Designing a minibinder against TsaE

The binder covers a surface of TsaE, a bacterial tRNA threonylcarbamoyladenosine biosynthesis protein, where strands, loops and helical turns display a mix of hydrophobic, polar and acidic side chains. It is an 83-residue minibinder that meets this surface with two helices.

Target sequence: MVKEVTLERLDVFANGLISLLTHKIVLLKGDLGAGKTTLVKAILTALKAIDQVSSPTFGIANEVQLPFETAYHLDLYRIEHSEELVQFGFEEYLYSGSYCFIEWPEIGMAYIPKAHHTIRIETIDATTRKITFI

Starting binder sequence: MSSLSDEERERRYREVKREFRPLFRALFKRKKRAKKEALRKYKKGKISFKEYIEEVKKISKEYYKRKNKLRKKQKRELAKFKR

This is the structural model for those sequences.
Amino acid sequence: MVKEVTLERLDVFANGLISLLTHKIVLLKGDLGAGKTTLVKAILTALKAIDQVSSPTFGIANEVQLPFETAYHLDLYRIEHSEELVQFGFEEYLYSGSYCFIEWPEIGMAYIPKAHHTIRIETIDATTRKITFI
Amino acid sequence: MSSLSDEERERRYREVKREFRPLFRALFKRKKRAKKEALRKYKKGKISFKEYIEEVKKISKEYYKRKNKLRKKQKRELAKFKR
């Protein structure tokens, strides 16, 4: 699926997207400032997120409480070596059975199961993004 | 250095990672079971939805406290064999 979406309408887009999530692992790709974090938050709101629980200091992984389950929002931007993934327990998140929204997934691709979605966000202009969902 | 070869150092490093993996998994499973029990109490009407949410937040807070302590211990053990 490919759609052009204004930043103002990201919530509407996210509400439509959650019915298409047949896998728990969702990768987010796009340049810095493209809107990856904003879209993840919109998706979590569509999933009825209640609160975010504080993660460890310098939070690579954030835990988000949904009404009846847990979701995770991971940002691997600052990970330089794959060994760091083992140290923070990346596989425990992937195999938790919970939603995992992963920004900057490239360094972790060797660990990511085949059963996942990819969202690519590309900037068209100041207010508009091209969103590809696979 | 005179006590361990590069190959022995690498083997010991991998051994520490392998030894700690089940400990981290056990902490994660403990959190998951506790949250499942809290949800069961809510569904049975023993606690309110607000009380359920407060309980799962407490469970997560304790998990991250214990995970951080365990990660610091692992980091110290790994440092013994890093070049």

Every complex here is a computed model, and every binding outcome is a prediction drawn from it rather than a measurement. Each round makes one substitution in the reference, the best design so far, beginning with the starting sequence.

Round 1 makes Phe49→Glu in the binder's second helix, where the ring rests against the target's Ile50, Pro67 and Phe68. Would you expect a stronger or weaker binder?

Far weaker, by prediction. The variant cannot be placed on the target with confidence, probably because a charged carboxylate suits this hydrophobic patch poorly. Phe49 stays.

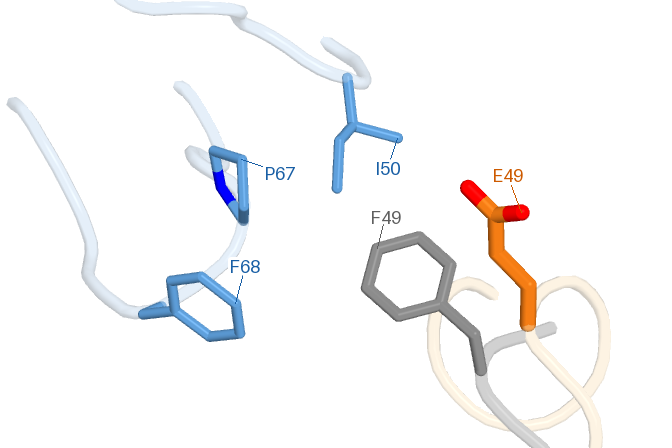
Phe49→Glu, with the old side chain in gray, the new one in orange and the target's Ile50, Pro67 and Phe68 in blue. Throughout, dashed lines are the polar contacts of just the one model drawn; the discussion ignores those that don't recur across predictions.

Round 2 makes Lys17→Leu in the first helix, where the lysine has no lasting contact with the target. Is predicted binding impaired?

Not at all; it is enhanced. Leu17 settles against the target's Gln87, which also gains a hydrogen bond from binder Tyr13. A compact nonpolar side chain may give the glutamine a steadier surface than a mobile lysine does. This variant becomes the reference.

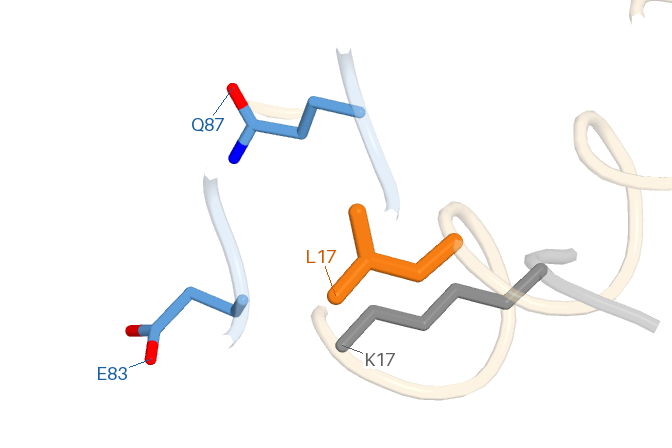
Lys17→Leu beside the target's Glu83 and Gln87.

Round 3 tries Phe49→Leu, replacing the ring that covers the target's Ile50, Pro67 and Phe68. Is modelled binding worse or better?

Much worse. Leu49 keeps no consistent contact, binder Leu17 shifts from the target's Gln87 to Val86, and binder Arg25 loses its packing and salt bridge with target Glu92. Hydrophobicity alone seems insufficient without the ring's reach and flat face. The reference stands.

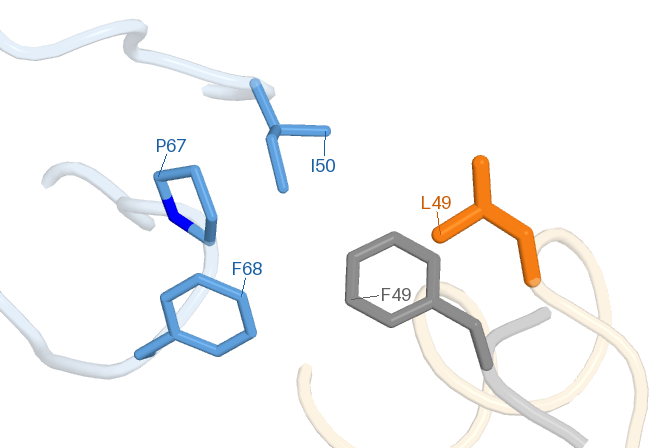
Phe49→Leu beside the target's Ile50, Pro67 and Phe68.

Round 4 makes Phe28→Tyr in the first helix, where the ring nestles among the target's Tyr72, Glu92, Tyr93 and Ser96. Is predicted binding enhanced?

No, greatly diminished. Of those partners Tyr28 keeps only Ser96, adding a hydrogen bond to its backbone. Binder Arg71 gains contact with target Phe88, but binder Leu17 and Arg25 lose their respective holds on Gln87 and Glu92. The site may lack room for the hydroxyl, forcing the ring aside. Phe28 is kept.

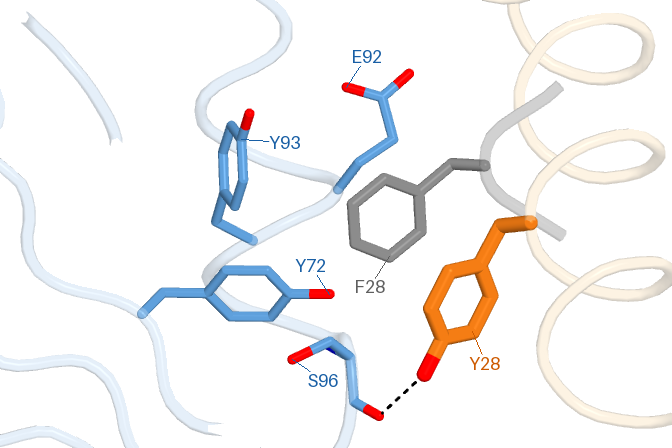
Phe28→Tyr with the target's Tyr72, Glu92, Tyr93 and Ser96.

Round 5 tries Phe28→Asn, exchanging the ring that meets the target's Tyr72, Glu92, Tyr93 and Ser96 for a small amide. Would you predict stronger or weaker binding?

Much weaker, in the model. Asn28 only grazes target Tyr72. The salt bridge from binder Arg25 to Glu92 disappears, as does the hydrogen bond from binder Lys67 to the target's Phe88 backbone. Asparagine is probably too short and polar to fill the site, and it is dropped.

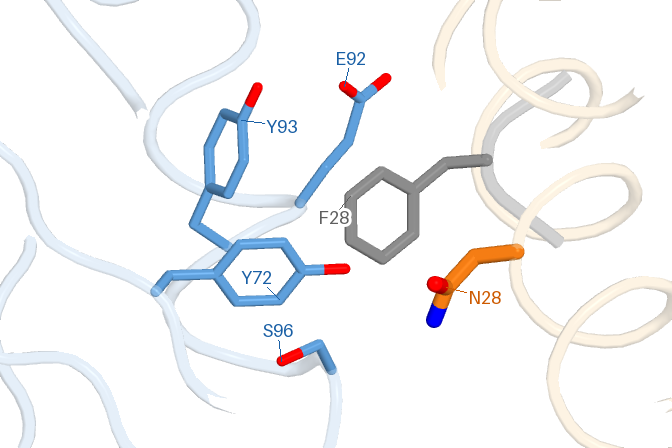
Phe28→Asn with the target's Tyr72, Glu92, Tyr93 and Ser96.

Round 6 makes Phe49→Ala, leaving a methyl group in place of the side chain that lies on the target's Ile50, Pro67 and Phe68. Is computed binding impaired?

Yes, severely. No reliable bound arrangement emerges, and the reference is unchanged. With glutamate, leucine and alanine all faring badly, the likeliest explanation is that this patch needs a broad aromatic surface.

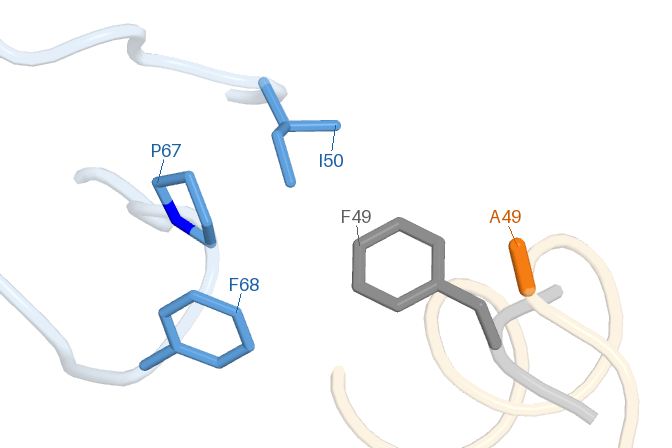
Phe49→Ala beside the target's Ile50, Pro67 and Phe68.

Round 7 makes Asn68→Leu in the second helix, where the asparagine just brushes the target's Pro56 and Thr57. Is predicted binding worse or better?

Neither; it is about the same. Leu68 finds no regular partner, suggesting that the original light contact contributes little. The reference keeps Asn68.

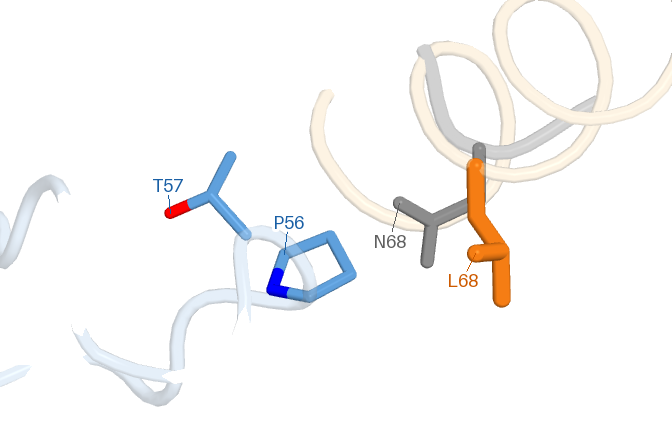
Asn68→Leu near the target's Pro56 and Thr57.

Round 8 tries Lys35→Ile in the first helix. The lysine forms a salt bridge with the target's Glu63 and a hydrogen bond to its Thr70. Is modelled binding enhanced?

No, sharply diminished, and the binder's placement becomes uncertain. Short, branched and uncharged, isoleucine can supply neither interaction, which plausibly accounts for the loss. Lys35 stays.

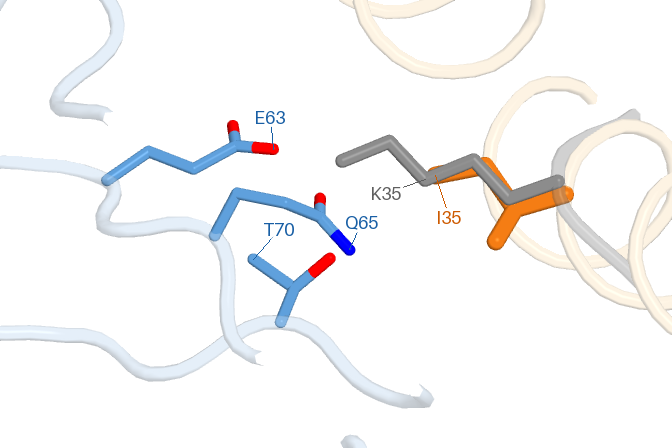
Lys35→Ile with the target's Glu63, Gln65 and Thr70.

Round 9 makes Ser60→Thr in the second helix, where the serine touches the target's Val53 and hydrogen-bonds to its Glu63. Would you expect a stronger or weaker binder?

Neither; the prediction is comparable to before. Thr60 touches both residues but lacks the hydrogen bond, while binder Lys31 gains packing against Glu63. The added contact may offset the lost bond. Ser60 is retained.

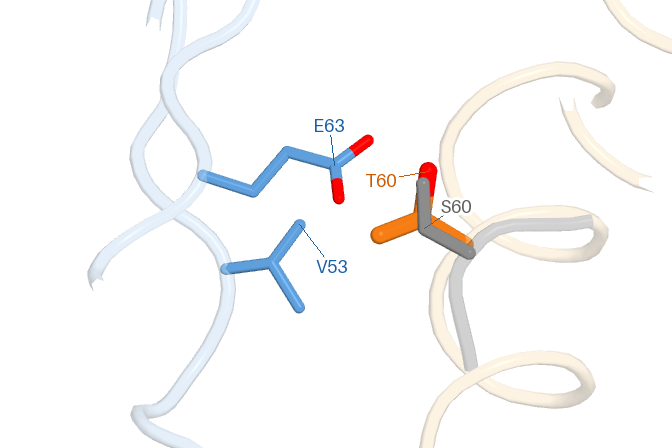
Ser60→Thr beside the target's Val53 and Glu63.

Round 10 tries Tyr52→Phe in the second helix. The tyrosine lightly touches the target's Gln65, Pro67, Phe68 and Glu69. Is predicted binding impaired?

Yes, impaired. Phe52 skims only Pro67 and Phe68, and binder Arg25 loses its packing against target Glu92. The hydroxyl may help the ring reach the polar residues around this loop, though such faint contacts make that uncertain. Tyr52 remains.

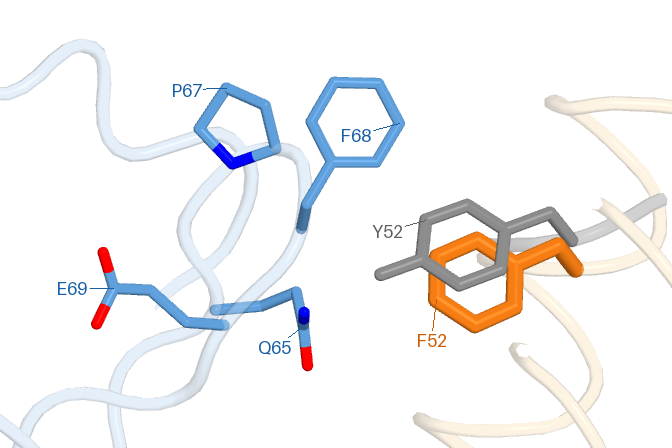
Tyr52→Phe with the target's Gln65, Pro67, Phe68 and Glu69.

Round 11 makes Asn68→Val, replacing the amide at the fringe of the target's Pro56 and Thr57. Is computed binding worse or better?

Neither; essentially unchanged. Val68 does rest against Pro56, but with no clear benefit. As with leucine, the position appears to be peripheral, and the reference stays as it is.

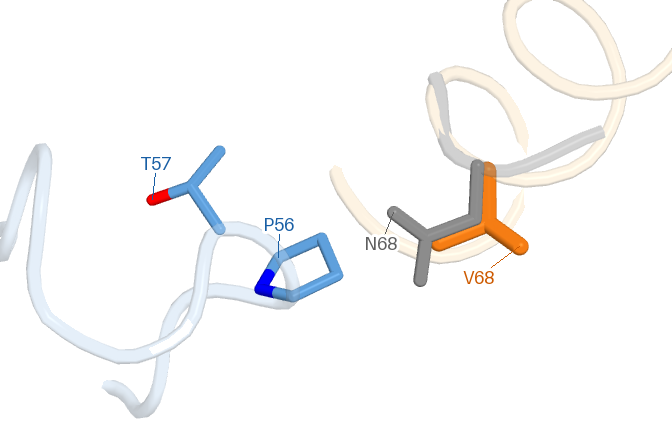
Asn68→Val near the target's Pro56 and Thr57.

Round 12 tries Lys29→Trp in the first helix, where the lysine has no persistent partner on the target. Is predicted binding enhanced?

Yes, enhanced. Trp29 lies against the target's Ser96, although binder Lys67 and Arg71 lose hydrogen bonds to the target backbone at Phe88 and Gln87, respectively. The broad indole probably extends the packed surface beside binder Phe28 enough to outweigh those losses. The new reference carries Leu17 and Trp29.

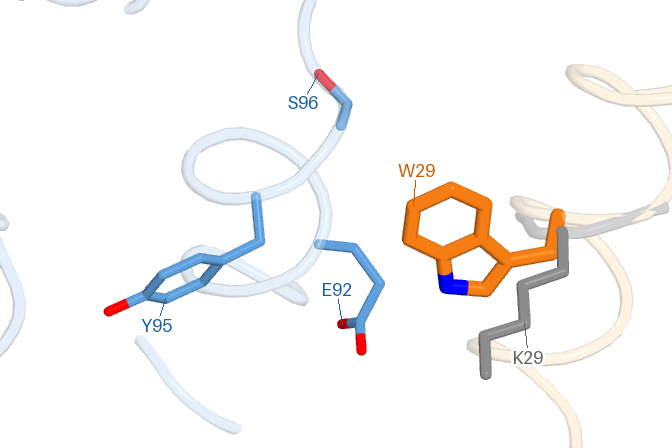
Lys29→Trp with the target's Glu92, Tyr95 and Ser96.

Round 13 makes Leu39→Lys in the first helix, where the leucine leans on the target's Phe68. Would you predict a stronger or weaker binder?

Weaker, in the model. Lys39 still contacts Phe68 and even adds a hydrogen bond to its backbone. That bond may not repay the cost of partly burying a flexible, charged side chain. Leu39 is kept.

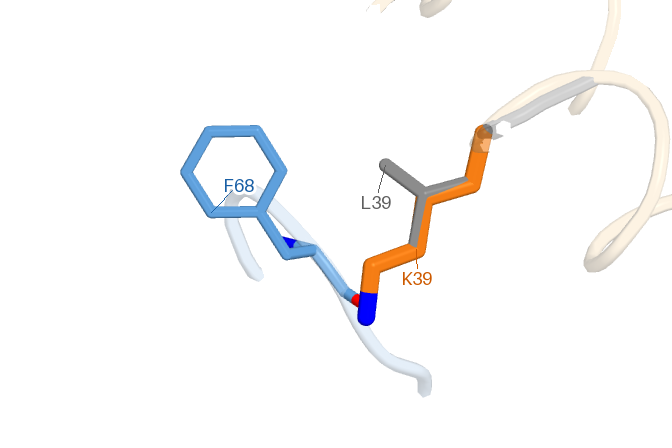
Leu39→Lys beside the target's Phe68.

Round 14 tries Leu39→Tyr, exchanging the same aliphatic contact with the target's Phe68 for an aromatic side chain. Is modelled binding impaired?

Yes, greatly. Tyr39 also lies against Phe68, so the contacts do not explain the drop. Together with the lysine result, it suggests that leucine's compact nonpolar shape matters. The reference stands.

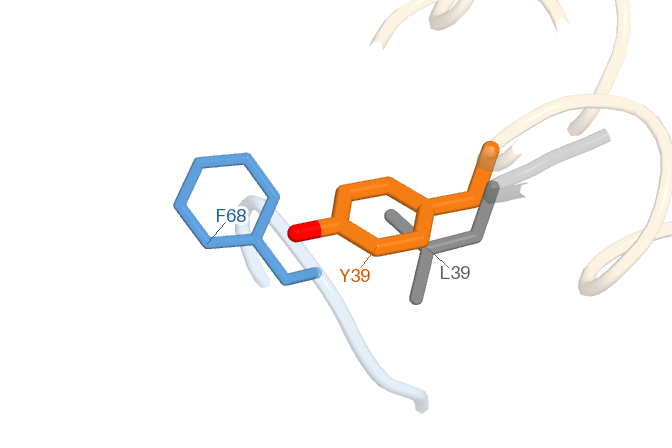
Leu39→Tyr beside the target's Phe68.

Round 15 makes Phe28→Gln, replacing the ring held among the target's Tyr72, Glu92, Tyr93 and Ser96. Is predicted binding worse or better?

Far worse. Gln28 touches Glu92 and hydrogen-bonds to its backbone, but gives up the other partners. Binder Leu17 also parts from target Gln87, and binder Tyr64 from target Ser55. Like tyrosine and asparagine, glutamine brings a polar group to a site that apparently prefers a plain nonpolar ring. Phe28 stays.

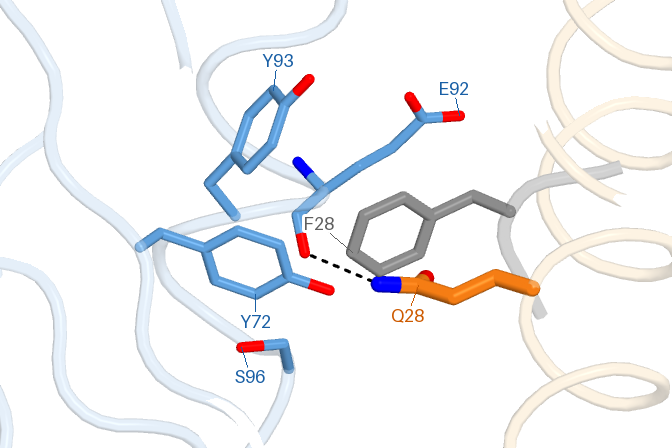
Phe28→Gln with the target's Tyr72, Glu92, Tyr93 and Ser96.

Round 16 tries Arg71→Glu in the second helix, reversing the charge of a residue that currently rests on the target's Phe58. Is computed binding enhanced?

Yes, enhanced. Glu71 makes only glancing contact with target Thr57, while binder Arg21 gains a hydrogen bond to the target's Gln87 backbone. The local contacts do not explain the gain; an acid may ease repulsion within this very basic binder and help it settle. Glu71 joins Leu17 and Trp29 in the reference.

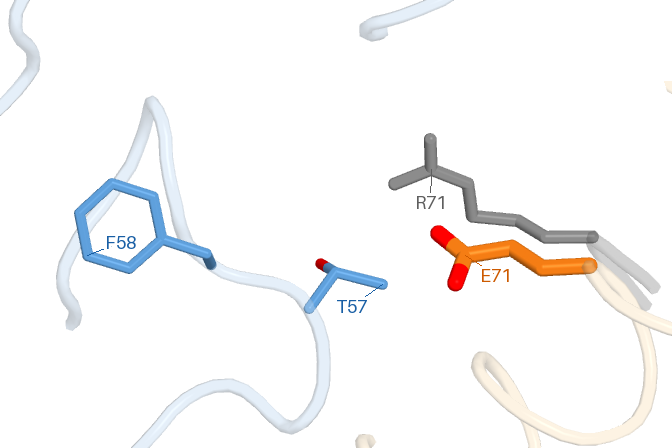
Arg71→Glu near the target's Thr57 and Phe58.

Round 17 makes Tyr52→Gly, removing the side chain that skims the target's Gln65, Pro67, Phe68 and Glu69. Would you expect a stronger or weaker binder?

Far weaker, by prediction. Gly52 holds no contact with the target, though binder Lys31 gains packing against target Glu63. Phenylalanine costs less here, so the ring may support the binder's own structure, and glycine may also loosen the helix. Tyr52 is kept.

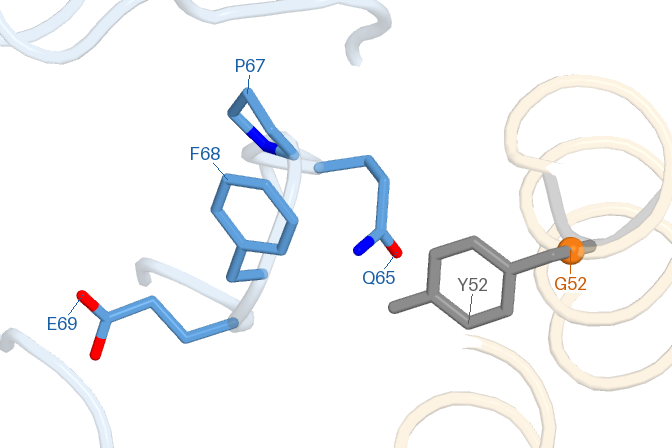
Tyr52→Gly with the target's Gln65, Pro67, Phe68 and Glu69.

Which design is best overall? The one from round 16, combining Lys17→Leu, Lys29→Trp and Arg71→Glu. It is predicted to bind far better than the starting design, and its interface is modelled with confidence.

Final binder sequence: MSSLSDEERERRYREVLREFRPLFRALFWRKKRAKKEALRKYKKGKISFKEYIEEVKKISKEYYKRKNKLEKKQKRELAKFKR

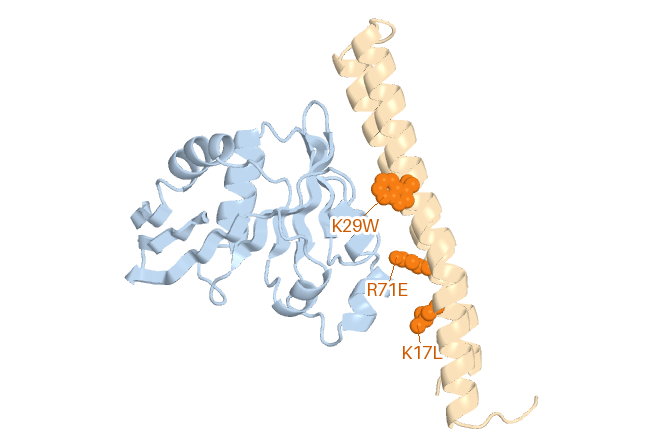
The final complex, with the target in pale blue, the binder in pale orange and the side chains that differ from the start as orange spheres.

What does this target want from a binder? The predictions favor two phenylalanine anchors: binder Phe28 among the target's Tyr72, Glu92, Tyr93 and Ser96, and binder Phe49 on the target's Pro67 and Phe68. Around that same loop, they favor a compact hydrophobic leucine at binder position 39 and a tyrosine at 52, light as the tyrosine's contacts are.

Between the anchors, they favor a long, positive side chain at binder position 35, paired with the target's Glu63. Binder Lys31, Ser60 and Tyr64 also bond to that glutamate, although threonine is tolerated at 60 and the other two are untested. The predicted gains come from replacing unengaged lysines with leucine at 17 and tryptophan at 29, which meet the target's Gln87 and Ser96, and from glutamate at 71 for less certain reasons. Binder position 68 accepts leucine or valine without benefit.

The predictions argue against shrinking either anchor or making it more polar, even by a hydroxyl. They also disfavor isoleucine in place of Lys35, a charged or bulkier residue at 39, and trimming Tyr52. At 28 and 39, a new hydrogen bond to the target's backbone does not make up for losing the original nonpolar side chain.